# Substitutions in a minibinder against a bacterial YdhG-like domain-containing protein

Target sequence: MSNKKKVDEFLEKLDHPLKKEMAALRDVIMKASPEITEDVKWGGPSFYYKGDMATFGPRVKDAAVLVFHKAEGLGAGEVLEPASKGKAYAKFRSMAEVEAKSDDLQTIVRQWMQLMDKS

Starting binder sequence (85 residues): SKEDAQEVRNLLERVFPNNPEAADLLWLAIEVVIRDGQEEGKTNEEIIQHAERVFNQAMKEAGVSEEERRRHLREFRRLMQKLLQ

The predicted pose of the binder on its target:
Amino acid sequence: MSNKKKVDEFLEKLDHPLKKEMAALRDVIMKASPEITEDVKWGGPSFYYKGDMATFGPRVKDAAVLVFHKAEGLGAGEVLEPASKGKAYAKFRSMAEVEAKSDDLQTIVRQWMQLMDKS
Amino acid sequence: SKEDAQEVRNLLERVFPNNPEAADLLWLAIEVVIRDGQEEGKTNEEIIQHAERVFNQAMKEAGVSEEERRRHLREFRRLMQKLLQ
């Protein structure tokens, strides 16, 4: 089964009130570059470029939460909130928030790619 | 306190001993529950109950038996009560 199909099936079966927002965010992330790959890891859709970049945390039911595993050097607008162990997360509570923050999210994804290209 | 938070994290790491990233991501989910609940004016009991649902679901996904989940949730509740006091 392809990783695209794994993520498709995960989202189809997911019982989460914001799964449409998660699907939209997946598209935003994947459109940032054809070199980004996806999988299902740690119980959620996960995105990779030369390292584990970000993972959806579907356990938080009142928002679509996208966790960046290593946040050093990332930042665009007020999208990322800091968390323990050098992580950060972006929280989306509606499709309107997805749309409002999409450009900043893509900027963060490209920042990750630039950082990983240098390492 | 930071020591109290570390005790919660240590429990999560013991439950997921071969997957430290999963434990870290679970703790982050719990941090979000705490932060959002406090901002929304929820009681500590409401916050703890929400965090318990999050932890229970993660354990279920990892295949932890119902009996083991009940033991871990009892310890988790004790540690969360201490953390939020």

The site on the YdhG-like protein comprised strand residues, including V67, A83, S84, K87 and Y89, and loops bearing W42, R59, H69 and K85. Binder helix 2 supplied most of the interface, while helix 1 approached target S84 and K85, and helix 3 met target R59.

All structures and binding effects here were predicted by a model, and experiments might disagree. Each binder mutant was compared with the incumbent, the best design up to that point.

## 1. V32→Y/E40→D

The helix 2 mutant V32→Y/E40→D scored below the incumbent. Tyrosine kept valine's contacts with target V60 and Y89, reached P58 and V65, and hydrogen-bonded to K91, while D40 lacked a steady partner. Binder R35 lost its hydrogen bond to target Y89, possibly through crowding, but neither substitution was tested alone.

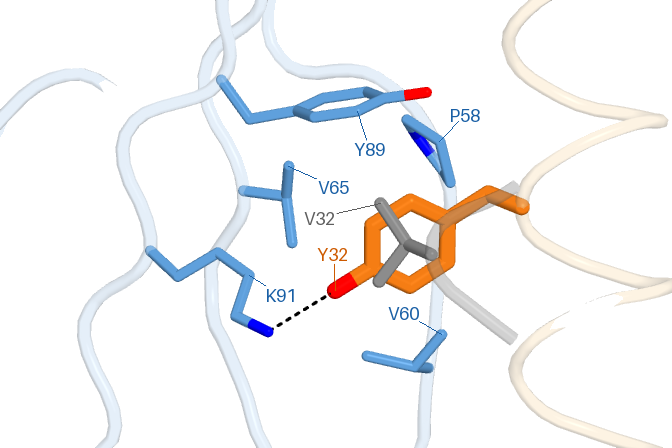
V32→Y beside target P58, V60, V65, Y89 and K91, with the old side chain gray, the new one orange and target residues blue. Each close-up shows one of several predicted models, with close polar atoms joined by dashes; a bond that most other predictions lack is treated as absent in the text.

## 2. E21→S

E21→S, in helix 2, was predicted to destabilize the complex. Serine retained a hydrogen bond to target H69 but gave up glutamate's salt bridge with K87 and its contact with W42, and the binder shifted. Both length and charge probably mattered here.

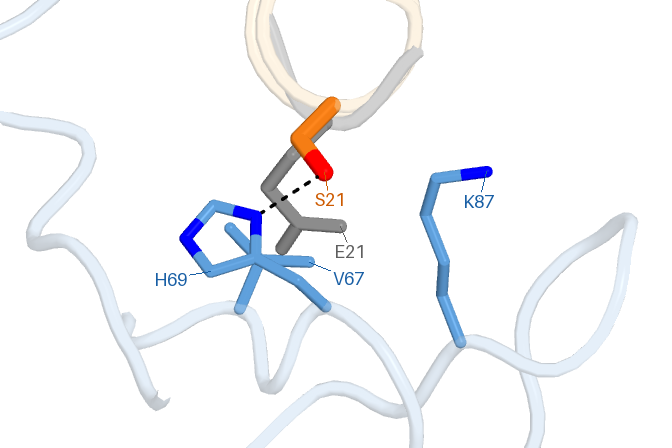
E21→S with target V67, H69 and K87, the old binder superimposed on the new pose.

## 3. R35→W

The modelled interaction got weaker with R35→W. This helix 2 arginine had formed a salt bridge with target E81 and a hydrogen bond with Y89. The uncharged tryptophan made no lasting contact to replace them.

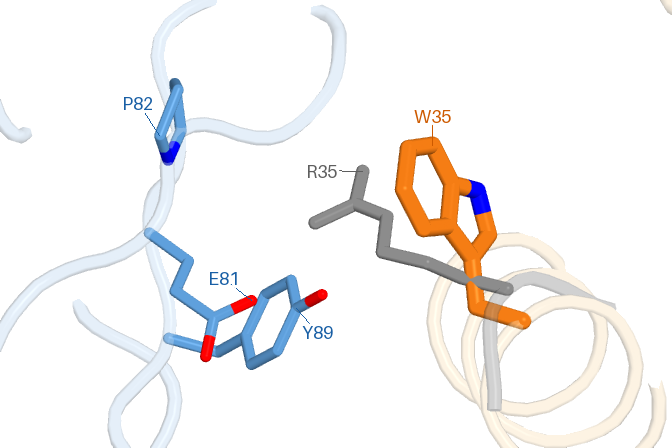
R35→W near target E81, P82 and Y89.

## 4. L25→M/L28→S

L25→M/L28→S was predicted to be severely damaging, and the mutant could not be placed reliably. In helix 2, L25 had rested against target W42, V67, H69 and K87, and L28 against target V67, A83, K87 and Y89. Disturbing this nonpolar packing was a plausible cause, although the two effects could not be separated.

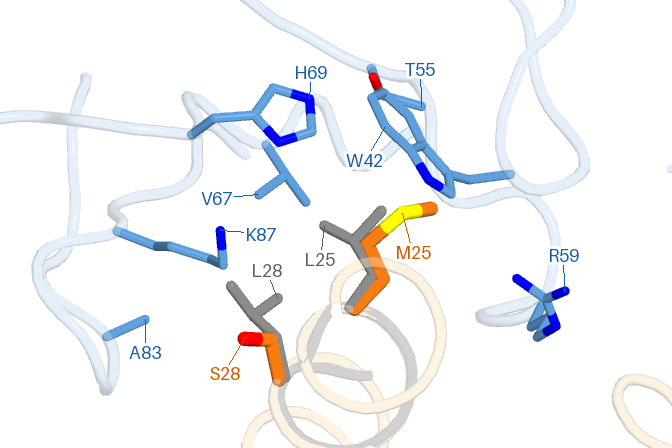
L25→M/L28→S overlaid on the earlier pose, with target residues including W42, V67, H69 and A83.

## 5. L25→F/L28→F

The mutant L25→F/L28→F scored far below the incumbent, with no dependable binding mode. Phenylalanine is hydrophobic like leucine but larger and flatter, suggesting that the surface around target V67 was sensitive to shape.

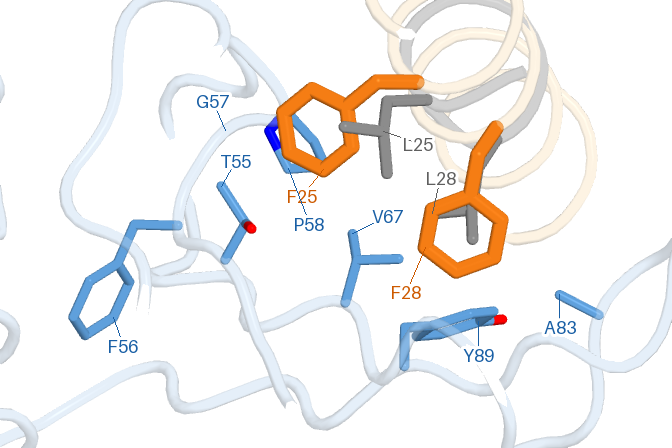
L25→F/L28→F amid target residues including T55, P58, V67, A83 and Y89.

## 6. L28→F

L28→F alone was expected to reduce affinity sharply. The ring still met target V67, A83 and K87 but not Y89. Binder L25 exchanged target K87 for T55, and binder V54 left target R59, suggesting that the added bulk disturbed packing beyond its own position.

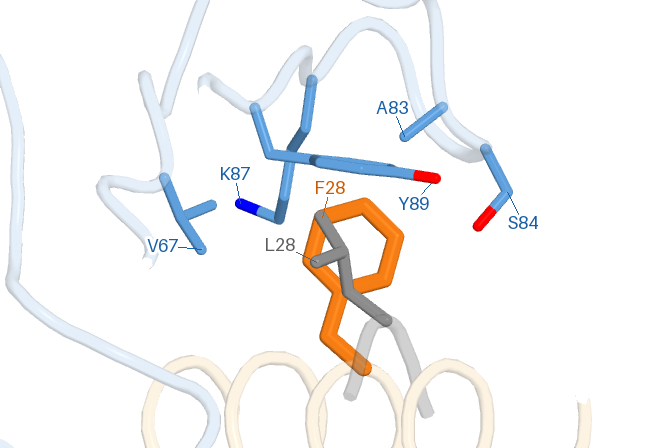
L28→F with target V67, A83, S84, K87 and Y89.

## 7. L25→K

L25→K was predicted to destabilize the complex greatly, and the binder's placement became uncertain. Lysine probably carried a high cost for burying its charge where leucine had covered target W42 and V67, next to the target's positive K87.

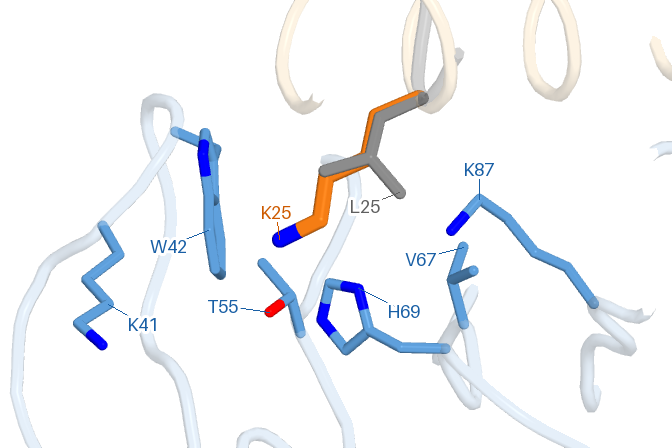
L25→K superimposed on the earlier pose, with target residues including W42, V67, H69 and K87.

## 8. D24→N/L25→F

With D24→N/L25→F, the modelled interaction weakened. Neutral asparagine lost aspartate's salt bridge with target K85 and only grazed K85 and K87. Phenylalanine kept target W42, V67 and H69, trading K87 for T55. Either helix 2 substitution could have been responsible.

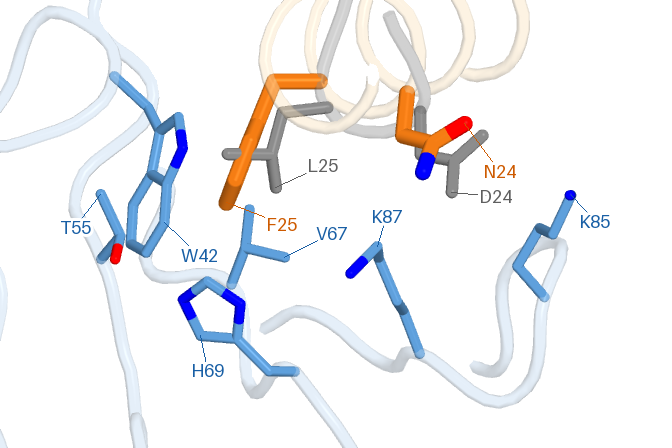
D24→N/L25→F beside target W42, T55, V67, H69, K85 and K87.

## 9. E31→V

E31→V, in helix 2, was predicted to be highly damaging. Glutamate had hydrogen-bonded to target S84, which a valine side chain cannot do. That bond may have helped position the helix, but no trustworthy model of the mutant complex emerged to clarify this.

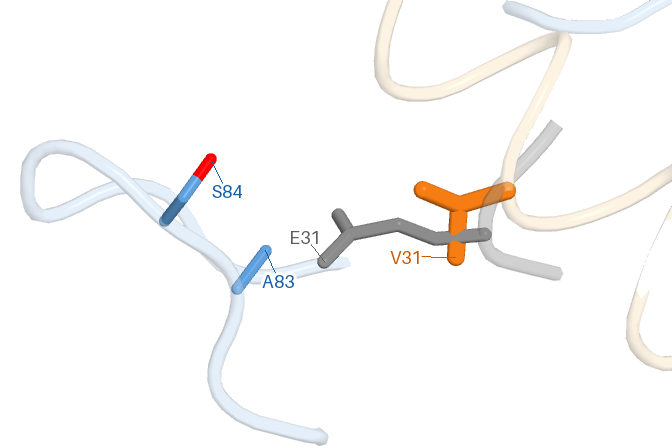
E31→V next to target A83 and S84.

## 10. R9→E

R9→E, in helix 1, was predicted to be advantageous. Arginine had hydrogen-bonded to target S84 but lay near the like charge of K85, with which glutamate instead formed a salt bridge. Turning repulsion into attraction apparently outweighed the lost hydrogen bond, and the substitution was carried forward.

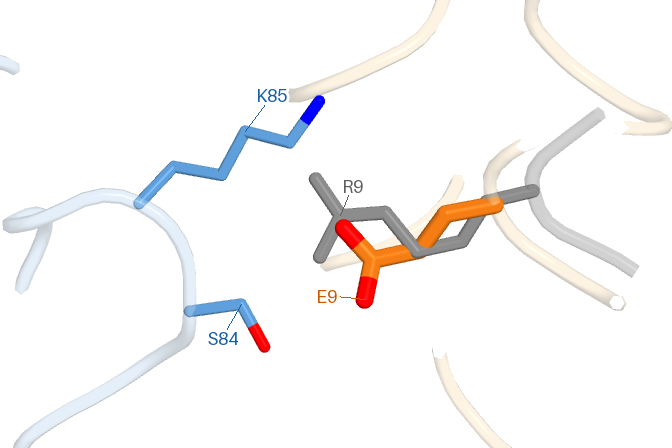
R9→E next to target S84 and K85.

## 11. D36→W

D36→W scored below the incumbent, which now carried E9. The helix 2 aspartate had paired with target K91, despite the nearby acidic D62. Tryptophan spread over target V60, A63, V65 and K91, but this packing seemingly did not repay the lost salt bridge and altered contacts elsewhere.

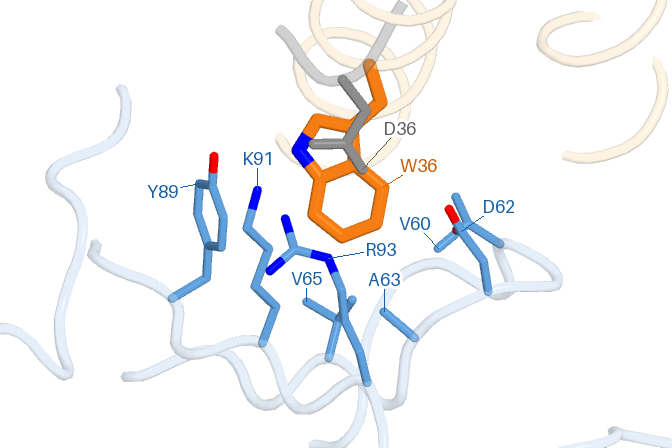
D36→W among target residues including V60, D62, A63, V65 and K91.

## 12. E9→A/L28→W

A large reduction in affinity was expected for E9→A/L28→W, whose orientation on the target was unresolved. Alanine removed the charge that had paired with target K85. Tryptophan probably crowded position 28, in line with the phenylalanine result, though its share of the loss was unknown.

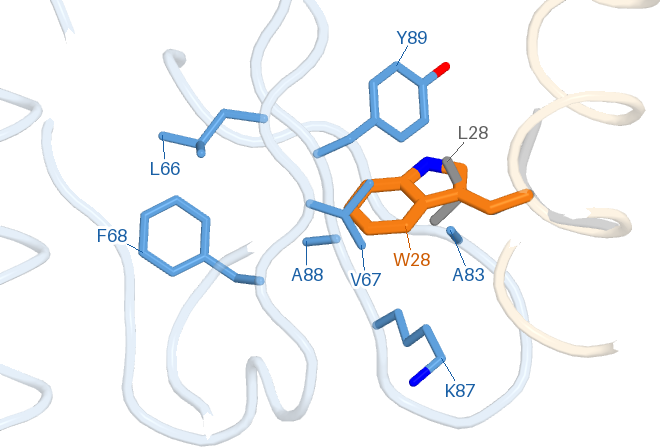
L28→W overlaid on the earlier pose, with target residues including V67, A83, K87 and Y89.

## 13. A29→L

A29→L was predicted to stabilize the complex. The helix 2 alanine had touched only target R59, whereas leucine lay along G57, R59 and V60, apparently filling spare room beside that loop. Binder Q57 and A58 also gained contact with target R59, although binder V32 lost target V60. This mutant became the incumbent.

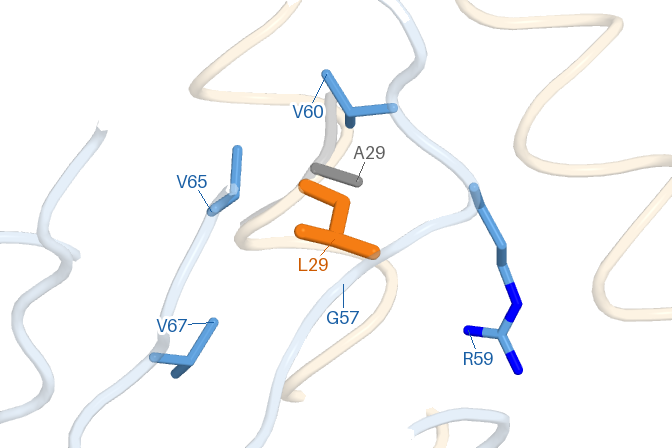
A29→L with target G57, R59, V60, V65 and V67.

## 14. L25→Q/E61→W

The modelled interaction got much weaker with L25→Q/E61→W. Polar glutamine kept target W42 but lost V67 and H69. In helix 3, tryptophan replaced the salt bridge to target R59 with packing against V40, K41 and W42. Binder L29 also lost target R59, and binder E31 its bond to the target S84 backbone. Neither substitution could be blamed alone.

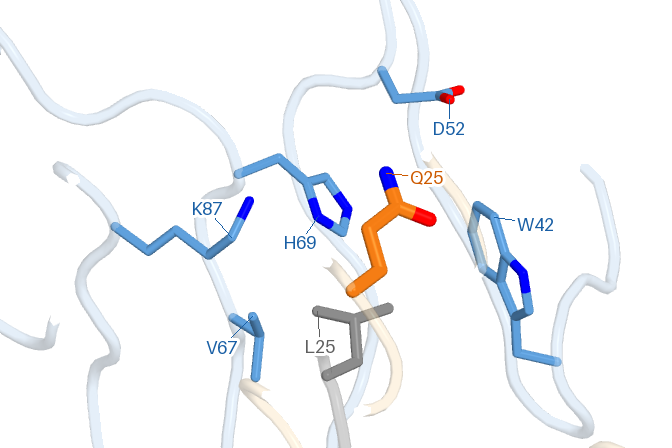
L25→Q near target W42, D52, V67, H69 and K87.

## 15. L28→M

L28→M was expected to reduce affinity. Methionine met target V67, A83, K87 and Y89 just as leucine had, so the contacts did not explain the result.

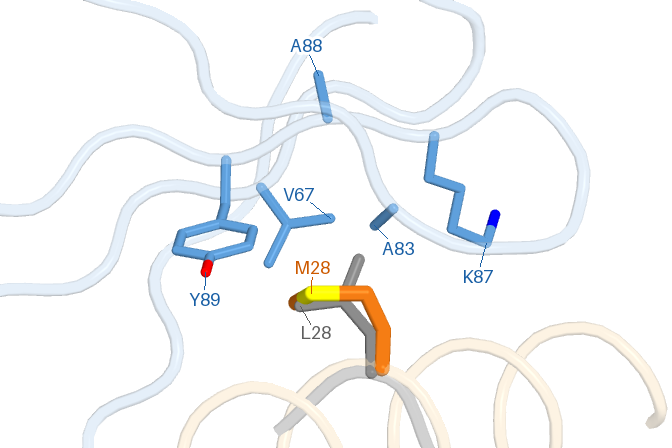
L28→M beside target V67, A83, K87, A88 and Y89.

## 16. L28→V/E39→R

The helix 2 mutant L28→V/E39→R scored above the incumbent. Valine kept target V67, A83 and K87 while releasing Y89. Binder E39 had lacked a steady partner, but arginine formed a salt bridge with target E81, despite lying near K91. Binder E31 and V32 gained packing against target S84 and V65, respectively. The benefit could have come from either substitution, and both were retained.

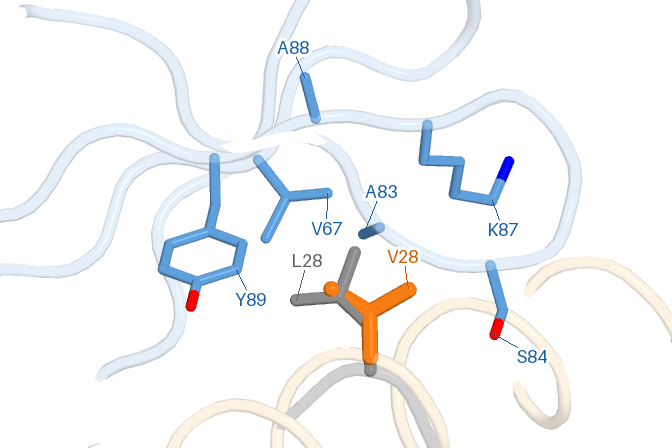
L28→V beside target V67, A83, S84, K87, A88 and Y89.

## Final design and target preferences

The best design overall, R9→E/L28→V/A29→L/E39→R, scored far above the start and had a confidently predicted interface.

Final sequence: SKEDAQEVENLLERVFPNNPEAADLLWVLIEVVIRDGQREGKTNEEIIQHAERVFNQAMKEAGVSEEERRRHLREFRRLMQKLLQ

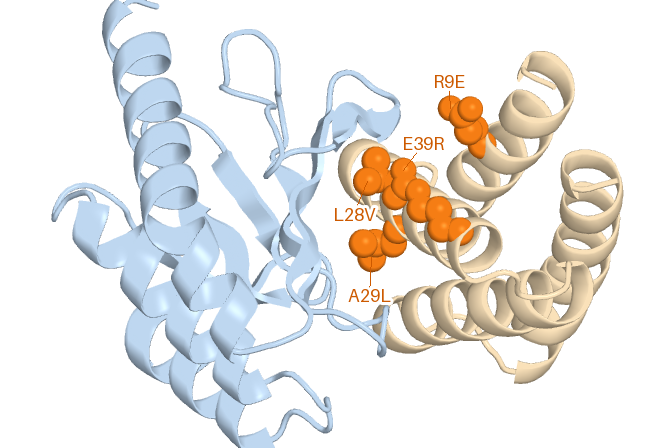
The final complex, with the target pale blue, the binder pale orange and side chains that differ from the start as orange spheres.

The predictions favored an aliphatic center on binder helix 2: leucine at 25 against target W42 and V67, a compact branched residue at 28 (leucine, or valine alongside R39), and leucine at 29 against the target's R59 loop. Around it, they favored acidic binder residues at 9, 21 and 36, facing target K85, K87 and K91, respectively, with glutamate at 31 for target S84 and arginine at 35 for target Y89 and its surroundings. Binder D24, V32, R39 and E61 fitted this pattern but were varied only in double mutants.

The predictions disfavored lysine at 25, phenylalanine or methionine at 28, and the exchange of charged partners for tryptophan. Double mutants also cautioned, less directly, against polar or aromatic side chains at 25 and 28. Overall, the modelled target preferred closely fitting nonpolar side chains bordered by complementary charges and hydrogen bonds.